Engineer: The target is UDP-N-acetylglucosamine diphosphorylase: MKYSEYQEKESERKRIAIAHLENGVDFADISSVYIDETVQIGAGTFIGPCVTLEGDTVIGANAKIYQNTRIRDSVIGDGVEIQSSVVLESSIGEESRIGPFAYVRPGSEIGRNCKIGDFVEVKNSTFGDGSKSAHLTYIGDSDIGEDVNLGCGVVFVNYDGTHKFRSTIGDGVFIGCNSNIISPVRIDDGAYVAAGSTITQDIPEDALGVARAKQKNIEGWATRRGLYNKKKKQLQKTEVHGGEEQ

The starting nanobody is: EVQLVESGGGVVQPGGSLRLSCAASGFNFRTLKMYWYRQAAGIERELIASITVFFRIKYVDSVKGRFTISRDNSENTMYLQMNSLRAEDTGLYYCASHDVLKLGGPKEDDFYWGQGTLVTVSS

This is the structural model for those sequences.
Amino acid sequence: MKYSEYQEKESERKRIAIAHLENGVDFADISSVYIDETVQIGAGTFIGPCVTLEGDTVIGANAKIYQNTRIRDSVIGDGVEIQSSVVLESSIGEESRIGPFAYVRPGSEIGRNCKIGDFVEVKNSTFGDGSKSAHLTYIGDSDIGEDVNLGCGVVFVNYDGTHKFRSTIGDGVFIGCNSNIISPVRIDDGAYVAAGSTITQDIPEDALGVARAKQKNIEGWATRRGLYNKKKKQLQKTEVHGGEEQ
Amino acid sequence: EVQLVESGGGVVQPGGSLRLSCAASGFNFRTLKMYWYRQAAGIERELIASITVFFRIKYVDSVKGRFTISRDNSENTMYLQMNSLRAEDTGLYYCASHDVLKLGGPKEDDFYWGQGTLVTVSS
Repeated sequence: MKYSEYQEKESERKRIAIAHLENGVDFADISSVYIDETVQIGAGTFIGPCVTLEGDTVIGANAKIYQNTRIRDSVIGDGVEIQSSVVLESSIGEESRIGPFAYVRPGSEIGRNCKIGDFVEVKNSTFGDGSKSAHLTYIGDSDIGEDVNLGCGVVFVNYDGTHKFRSTIGDGVFIGCNSNIISPVRIDDGAYVAAGSTITQDIPEDALGVARAKQKNIEGWATRRGLYNKKKKQLQKTEVHGGEEQ
Repeated sequence: EVQLVESGGGVVQPGGSLRLSCAASGFNFRTLKMYWYRQAAGIERELIASITVFFRIKYVDSVKGRFTISRDNSENTMYLQMNSLRAEDTGLYYCASHDVLKLGGPKEDDFYWGQGTLVTVSS
């Protein structure tokens, strides 16, 4: 590529960004944004630095697209906030909050007033109005109802090495942290999943699913193995008040 | 004003083909998820196909392989190509949509609906 061709592309990039600025879009740094000419952006929307908006993307009014966000072929509702995330071939309803470091993969339909938080991945799934998944969760090939709460570290296990399967989660369901949902399953309205469960069966409405081992405490175990010395720890605490920190 | 208008219905013999159209007006078509429903006499209206703004498509099993949904965003129009028609396909075919910017998830209560176009498959 010749330098003159690069300069022409840079001029076109700036022209597109300036046109959006003139139409009521606010920018932190026009020099670092990349917006395809096919993209629509509603007035009052803020675009942070190092944002890339691609293809037939439509962004509503008064959205906030923070730094290092990539959006391709997606529809972003009014008032949506996206922080440092990737959104591909998906729709996000008004007032939802995405990220930071979320990955919304193709085929996802996220409703209004949702939360998709840090290190959450959503793939080919529906996520109903008011539902929240705040941390470290994989939502694959699943239809999630309204006002659902997914605890940290929940995994929808949609692949068995050969086939993919789909799960359905009803309205008002609560799934406890670090639960594995072995698709396909149906978890009906108002059900609960106890934290740390591996769910392999449908859960009826208003029921609690519990699928984890019963806890057993083996007292004195660490001392008997030489891994903990209670007396030595007490002496070290007493001496540390006057000692140096390493 | 938001409107969906179906056309292309008619009478056809079993094994025949029809192409339905749904023209949308009063919308930004690029924000609409589009649907085909059908209603046979005495039965509740059923979803048969859907297409997202980004051309992701779903079909009900009874039409898979015979029907093809498509959309032309430059013409604000969705289509349903119906091949290998059967008597069981007879009914009113409705176009429906929801605006993903303005509405929440795909609840039928929030949809815009056309008036329907009649398809009759008879020998």

What is the site like?

Analyst: It is mostly loops, with acidic target residues such as Asp56, Glu109 and Asp143 alongside the hydrophobic Val58 and Val75. Numbering is sequential along each chain, not by an antibody scheme. All structures and binding changes here are computed, not measured.

Engineer: The first round puts tyrosine in place of Gly105, in the binder's CDR3. What does the glycine touch?

Analyst: That is unclear, since the starting design cannot be placed reliably on the target. Predicted affinity rises, and this becomes the parent sequence, the one later mutations build on. Tyr105 rests against target Gly128, perhaps offering useful surface in this pose.

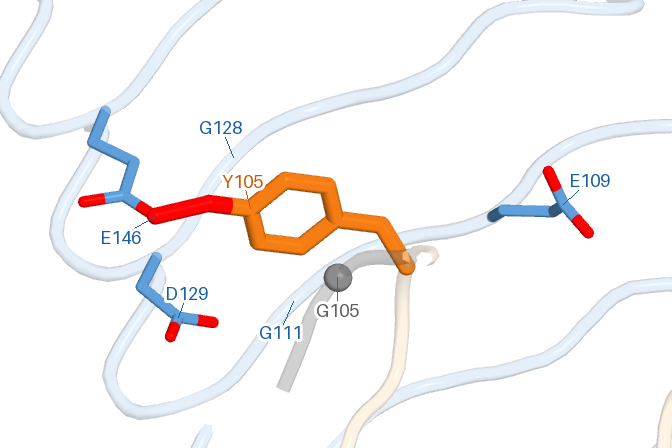
Tyrosine in place of Gly105 near target Gly128, with old side chains in gray, new in orange and target residues in blue. Throughout, dashed lines are the polar contacts of just the one model drawn; the text counts only contacts that most of the models share.

Engineer: What about serine in place of Asn28, in CDR1?

Analyst: Asn28 hydrogen-bonds to target Gln40. Predicted affinity falls sharply, so asparagine stays. The variant has no dependable pose; serine may be too short to preserve that bond.

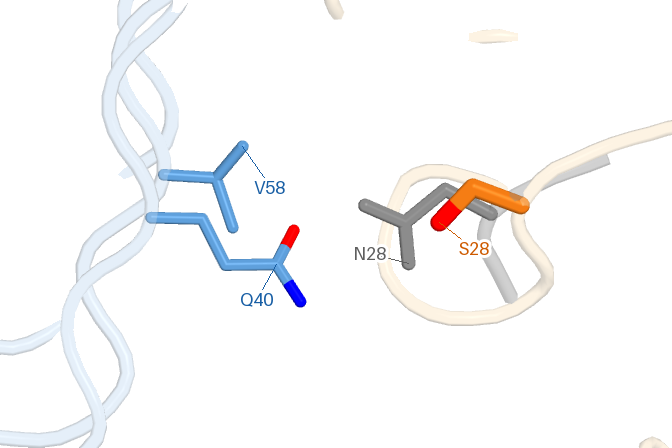
Serine in place of Asn28, with target Gln40 and Val58.

Engineer: And isoleucine in place of Phe54, in CDR2?

Analyst: The ring lies against target Asp56, Asp73, Ser74, Val75 and Glu89. Predicted affinity rises, and Ile54 joins the parent sequence. The pose shifts, setting it against target residues 89 to 91 and 107 to 109. Binder Thr52 gains a hydrogen bond and Arg56 a salt bridge, both to target Glu109, while binder Arg30 and Lys33 lose earlier contacts. The smaller hydrophobic side chain probably lets CDR2 settle against these loops.

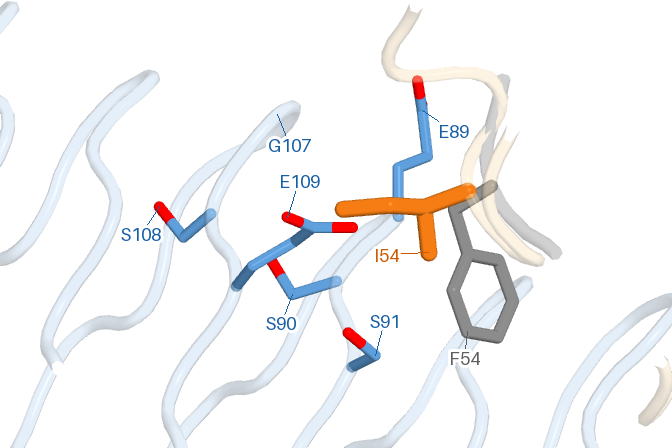
Isoleucine in place of Phe54 near target Ser90 and Glu109, with the old binder laid onto the new pose.

Engineer: How does leucine in place of Arg30 fare?

Analyst: This CDR1 arginine now forms a salt bridge with target Asp56, hydrogen-bonds to its backbone and touches target Val58. Predicted affinity falls, and Arg30 is retained. Leucine keeps only the Val58 contact, suggesting that packing cannot replace the polar bonds.

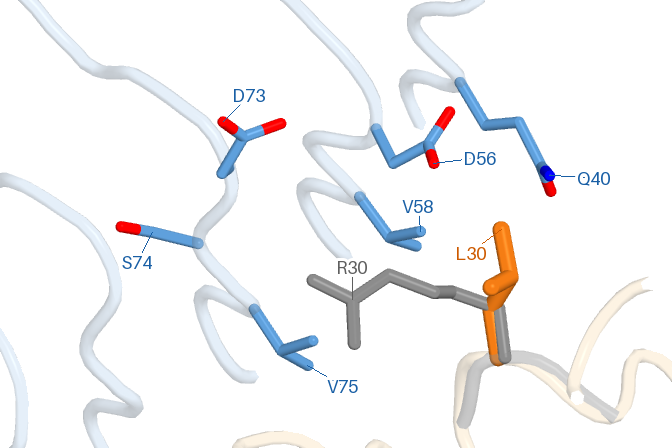
Leucine in place of Arg30, with target Asp56 and Val58.

Engineer: Next come aspartate in place of Asn28, asparagine in place of Ile54, lysine in place of Arg56 and phenylalanine in place of Leu101.

Analyst: Asn28 and Ile54 have the contacts just described, and Leu101 in CDR3 touches target Gly77. Arg56 pairs with target Glu109 and Asp143 and hydrogen-bonds to target Asn124 and the Gly107 backbone. Predicted affinity falls steeply, and none is kept. No reliable pose emerges, and the loss cannot be assigned to one mutation.

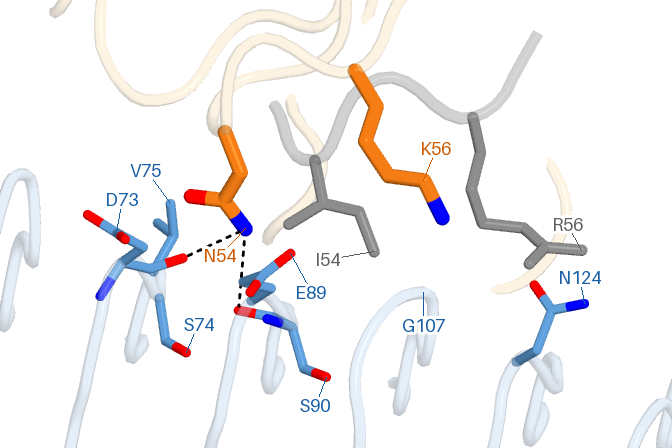
Asparagine in place of Ile54 and lysine in place of Arg56, with target Glu89, Gly107 and Asn124.

Engineer: What happens with glycine in place of Tyr105?

Analyst: In the current pose, the tyrosine leans on target Arg112. Predicted affinity is about level, and the parent sequence keeps Tyr105. Glycine only grazes target Glu94 and Arg112, while binder Leu103 picks up target Asp78. The ring seems dispensable now that the pose has shifted.

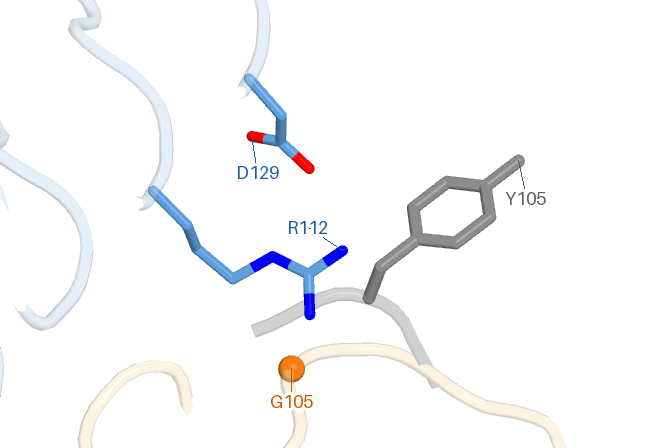
Glycine in place of Tyr105, with target Arg112 and Asp129.

Engineer: And tyrosine in place of Asn28, the hydrogen-bond partner of target Gln40?

Analyst: Predicted affinity falls a long way, so Asn28 remains. Tyrosine lies against target Gln40 and Val58 without the hydrogen bond, and binder Arg30 loses its Val58 contact. Together with the serine result, this suggests that the amide's size and bonding geometry matter.

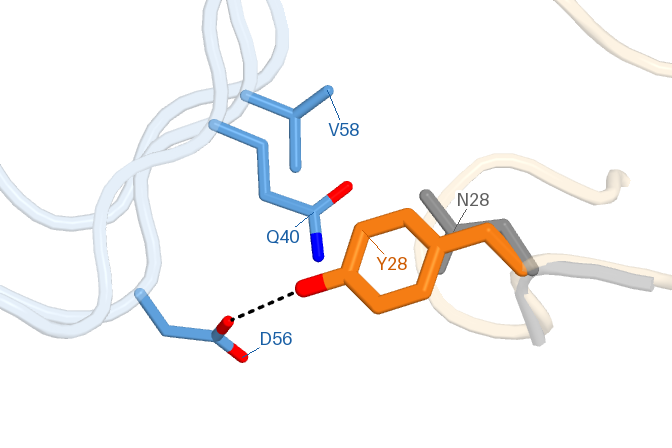
Tyrosine in place of Asn28, with target Gln40, Asp56 and Val58.

Engineer: Now take valine in place of Thr52, threonine in place of Val53, valine in place of Ile54 and lysine in place of Gly104.

Analyst: Thr52 bonds to target Glu109, Val53 touches target Val75, Ile54 spans two target loops, and Gly104 brushes target Arg112. There is a large fall in predicted affinity, and the parent sequence stands. With no trustworthy pose, the cause is uncertain, though valine cannot supply the Thr52 hydroxyl, and threonine makes a hydrophobic contact point more polar.

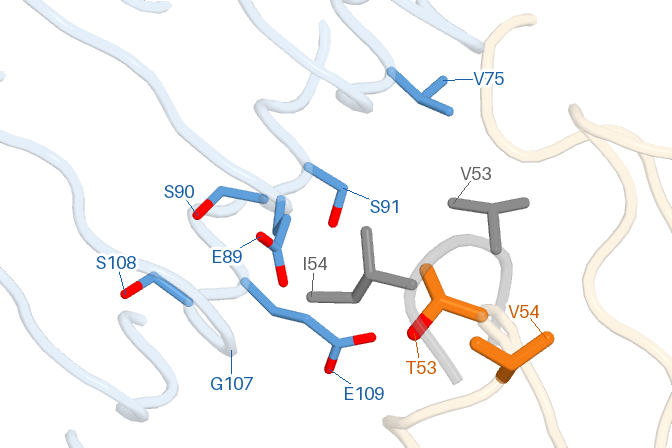
Valine in place of Ile54 and threonine in place of Val53, laid onto the parent pose near target Val75 and Glu109.

Engineer: What of aspartate in place of Asn28, aspartate in place of Arg30, histidine in place of Arg56 and threonine in place of Tyr105?

Analyst: Their target partners include Gln40, Asp56, Asp143 and Arg112, respectively. Predicted affinity falls heavily, and the set is dropped. The variant has no settled placement. Removing two arginines and adding two acids plausibly suits an acidic surface poorly, but no mutation is isolated.

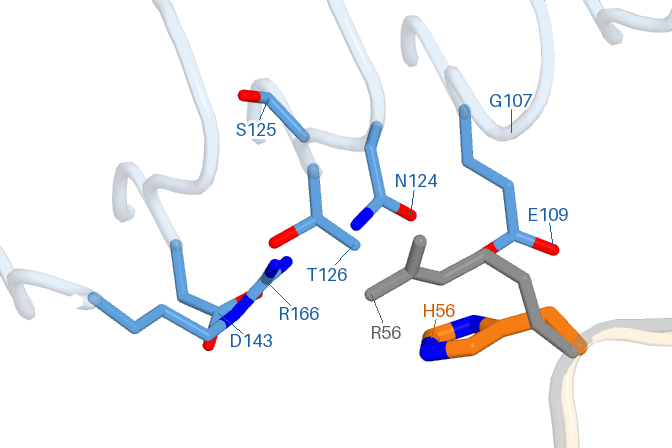
Histidine in place of Arg56, laid onto the parent pose near target Glu109 and Asp143.

Engineer: How about serine in place of Ile54 alone?

Analyst: Isoleucine contacts the target loops around Ser90 and Ser108. Predicted affinity falls sharply, so it stays. Serine reaches only target Glu89, bonding to its backbone, and binder Arg56 loses its salt bridge to target Glu109. That hydrogen bond apparently cannot replace the bulk spanning both loops.

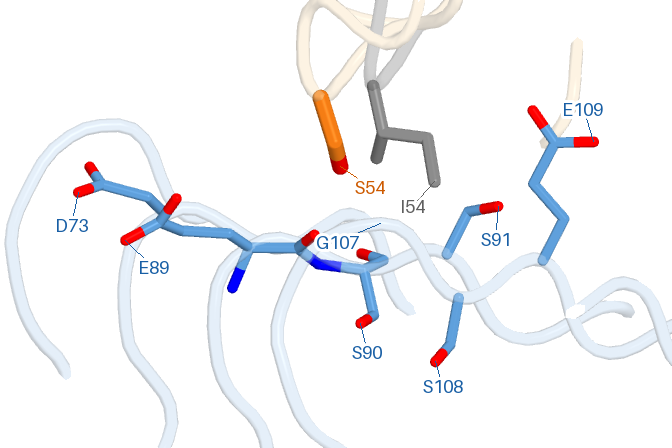
Serine in place of Ile54, with target Glu89, Ser90 and Glu109.

Engineer: Another round combines aspartate in place of Asn28, tyrosine in place of Thr52, aspartate in place of Val53 and threonine in place of Ile54.

Analyst: The originals meet target Gln40, Glu109, Val75 and those two loops. Predicted affinity falls far below that of the parent sequence, which is retained. No credible pose remains. Crowding at binder position 52 or a charge beside target Val75 could contribute, but the effects cannot be separated.

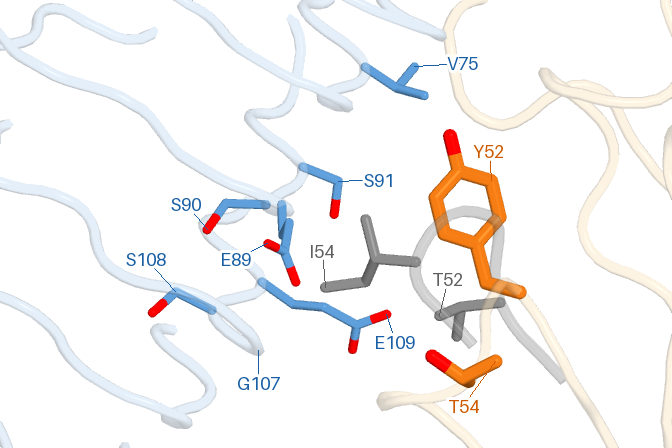
Threonine in place of Ile54 and tyrosine in place of Thr52, laid onto the parent pose near target Ser90 and Glu109.

Engineer: Then there are serine in place of Thr52, glycine in place of Leu103, glycine in place of Tyr105 and proline in place of Glu108.

Analyst: Thr52 bonds to target Glu109 and Tyr105 touches target Arg112; the other two, in CDR3, make no lasting contact. Predicted affinity rises, and all four enter the parent sequence. Ser52 keeps the hydrogen bond, Gly103 skims target Glu94 and Arg112, and Gly105 and Pro108 have no stable partner. Binder Leu101 trades target Gly77 for Val58. CDR3 may sit more comfortably, though no single mutation can be credited.

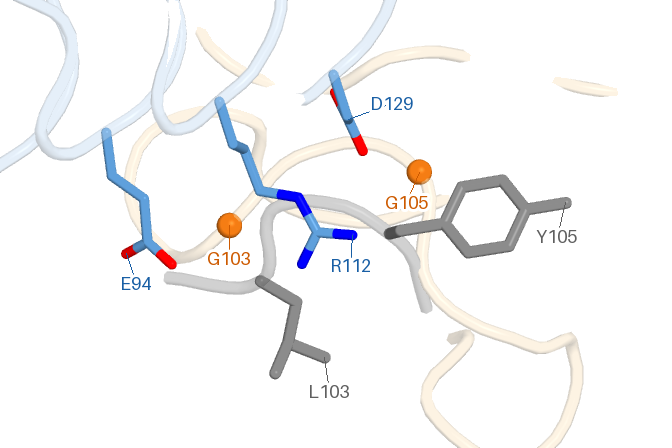
Glycine in place of both Tyr105 and Leu103, with target Glu94 and Arg112.

Engineer: What does serine in place of His98 do?

Analyst: This CDR3 histidine has no consistent contact with the target. Predicted affinity rises, and Ser98 is carried forward. Serine has none either, although binder Thr31 now touches target Val75. The contacts do not directly explain the gain.

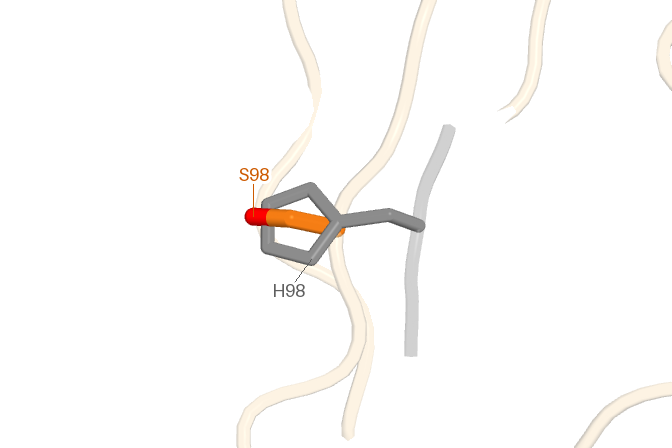
Serine in place of His98, with no target residue close enough to draw.

Engineer: And leucine in place of Asn28, histidine in place of Ser52, glutamine in place of Arg56 and tyrosine in place of Leu101?

Analyst: The first three bond to target residues including Gln40, Glu109 and Asp143. Leu101 nestles against target Val58 and Gly60, with a backbone-to-backbone hydrogen bond to target Asp78. Predicted affinity falls greatly, and none is adopted. The pose becomes uncertain, possibly because several polar bonds are disturbed at once.

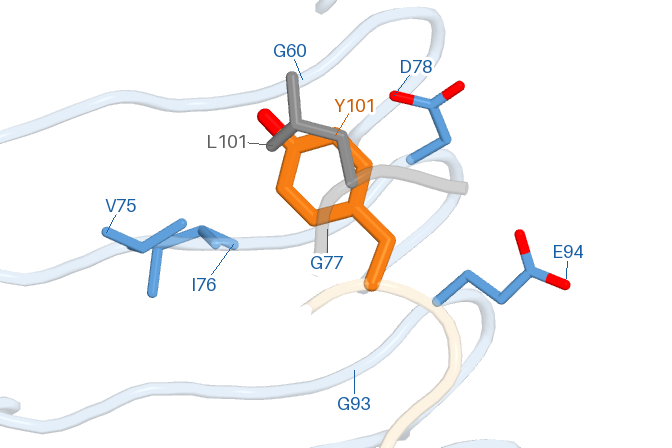
Tyrosine in place of Leu101, laid onto the parent pose near target Gly60 and Asp78.

Engineer: Which design ranks highest overall?

Analyst: The one differing from the start by Ser52, Ile54, Ser98, Gly103 and Pro108: EVQLVESGGGVVQPGGSLRLSCAASGFNFRTLKMYWYRQAAGIERELIASISVIFRIKYVDSVKGRFTISRDNSENTMYLQMNSLRAEDTGLYYCASSDVLKGGGPKPDDFYWGQGTLVTVSS

Its predicted affinity is far above the start's, and its interface is modelled with confidence.

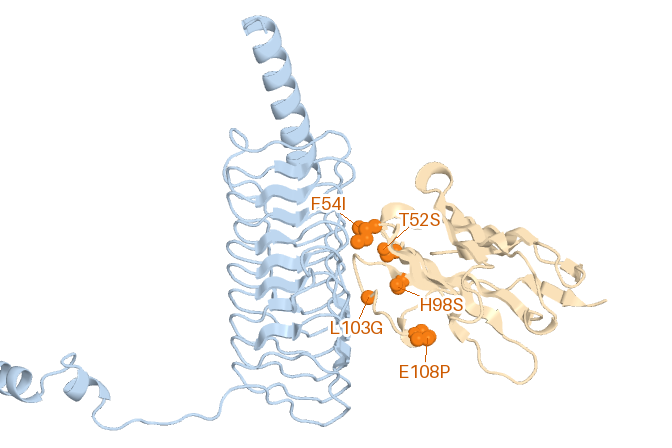
The final complex, with the target pale blue, the binder pale orange and side chains that differ from the start as orange spheres.

Engineer: So what does this target want from a binder?

Analyst: The predictions favor an asparagine at binder position 28 for target Gln40, arginines at 30 and 56 for target Asp56 and Asp143, and a small hydroxyl side chain at 52 for target Glu109. At 54 they favor isoleucine, hydrophobic and sized to span two loops. Binder Thr31, Val53, Val100 and Leu101 between them cover target Val58 and Val75. Single mutations support positions 28, 30 and 54; the rest is inferred from contacts and combined mutations. The predictions argue against serine or tyrosine at 28, leucine at 30, phenylalanine or serine at 54, and removing several polar contacts together.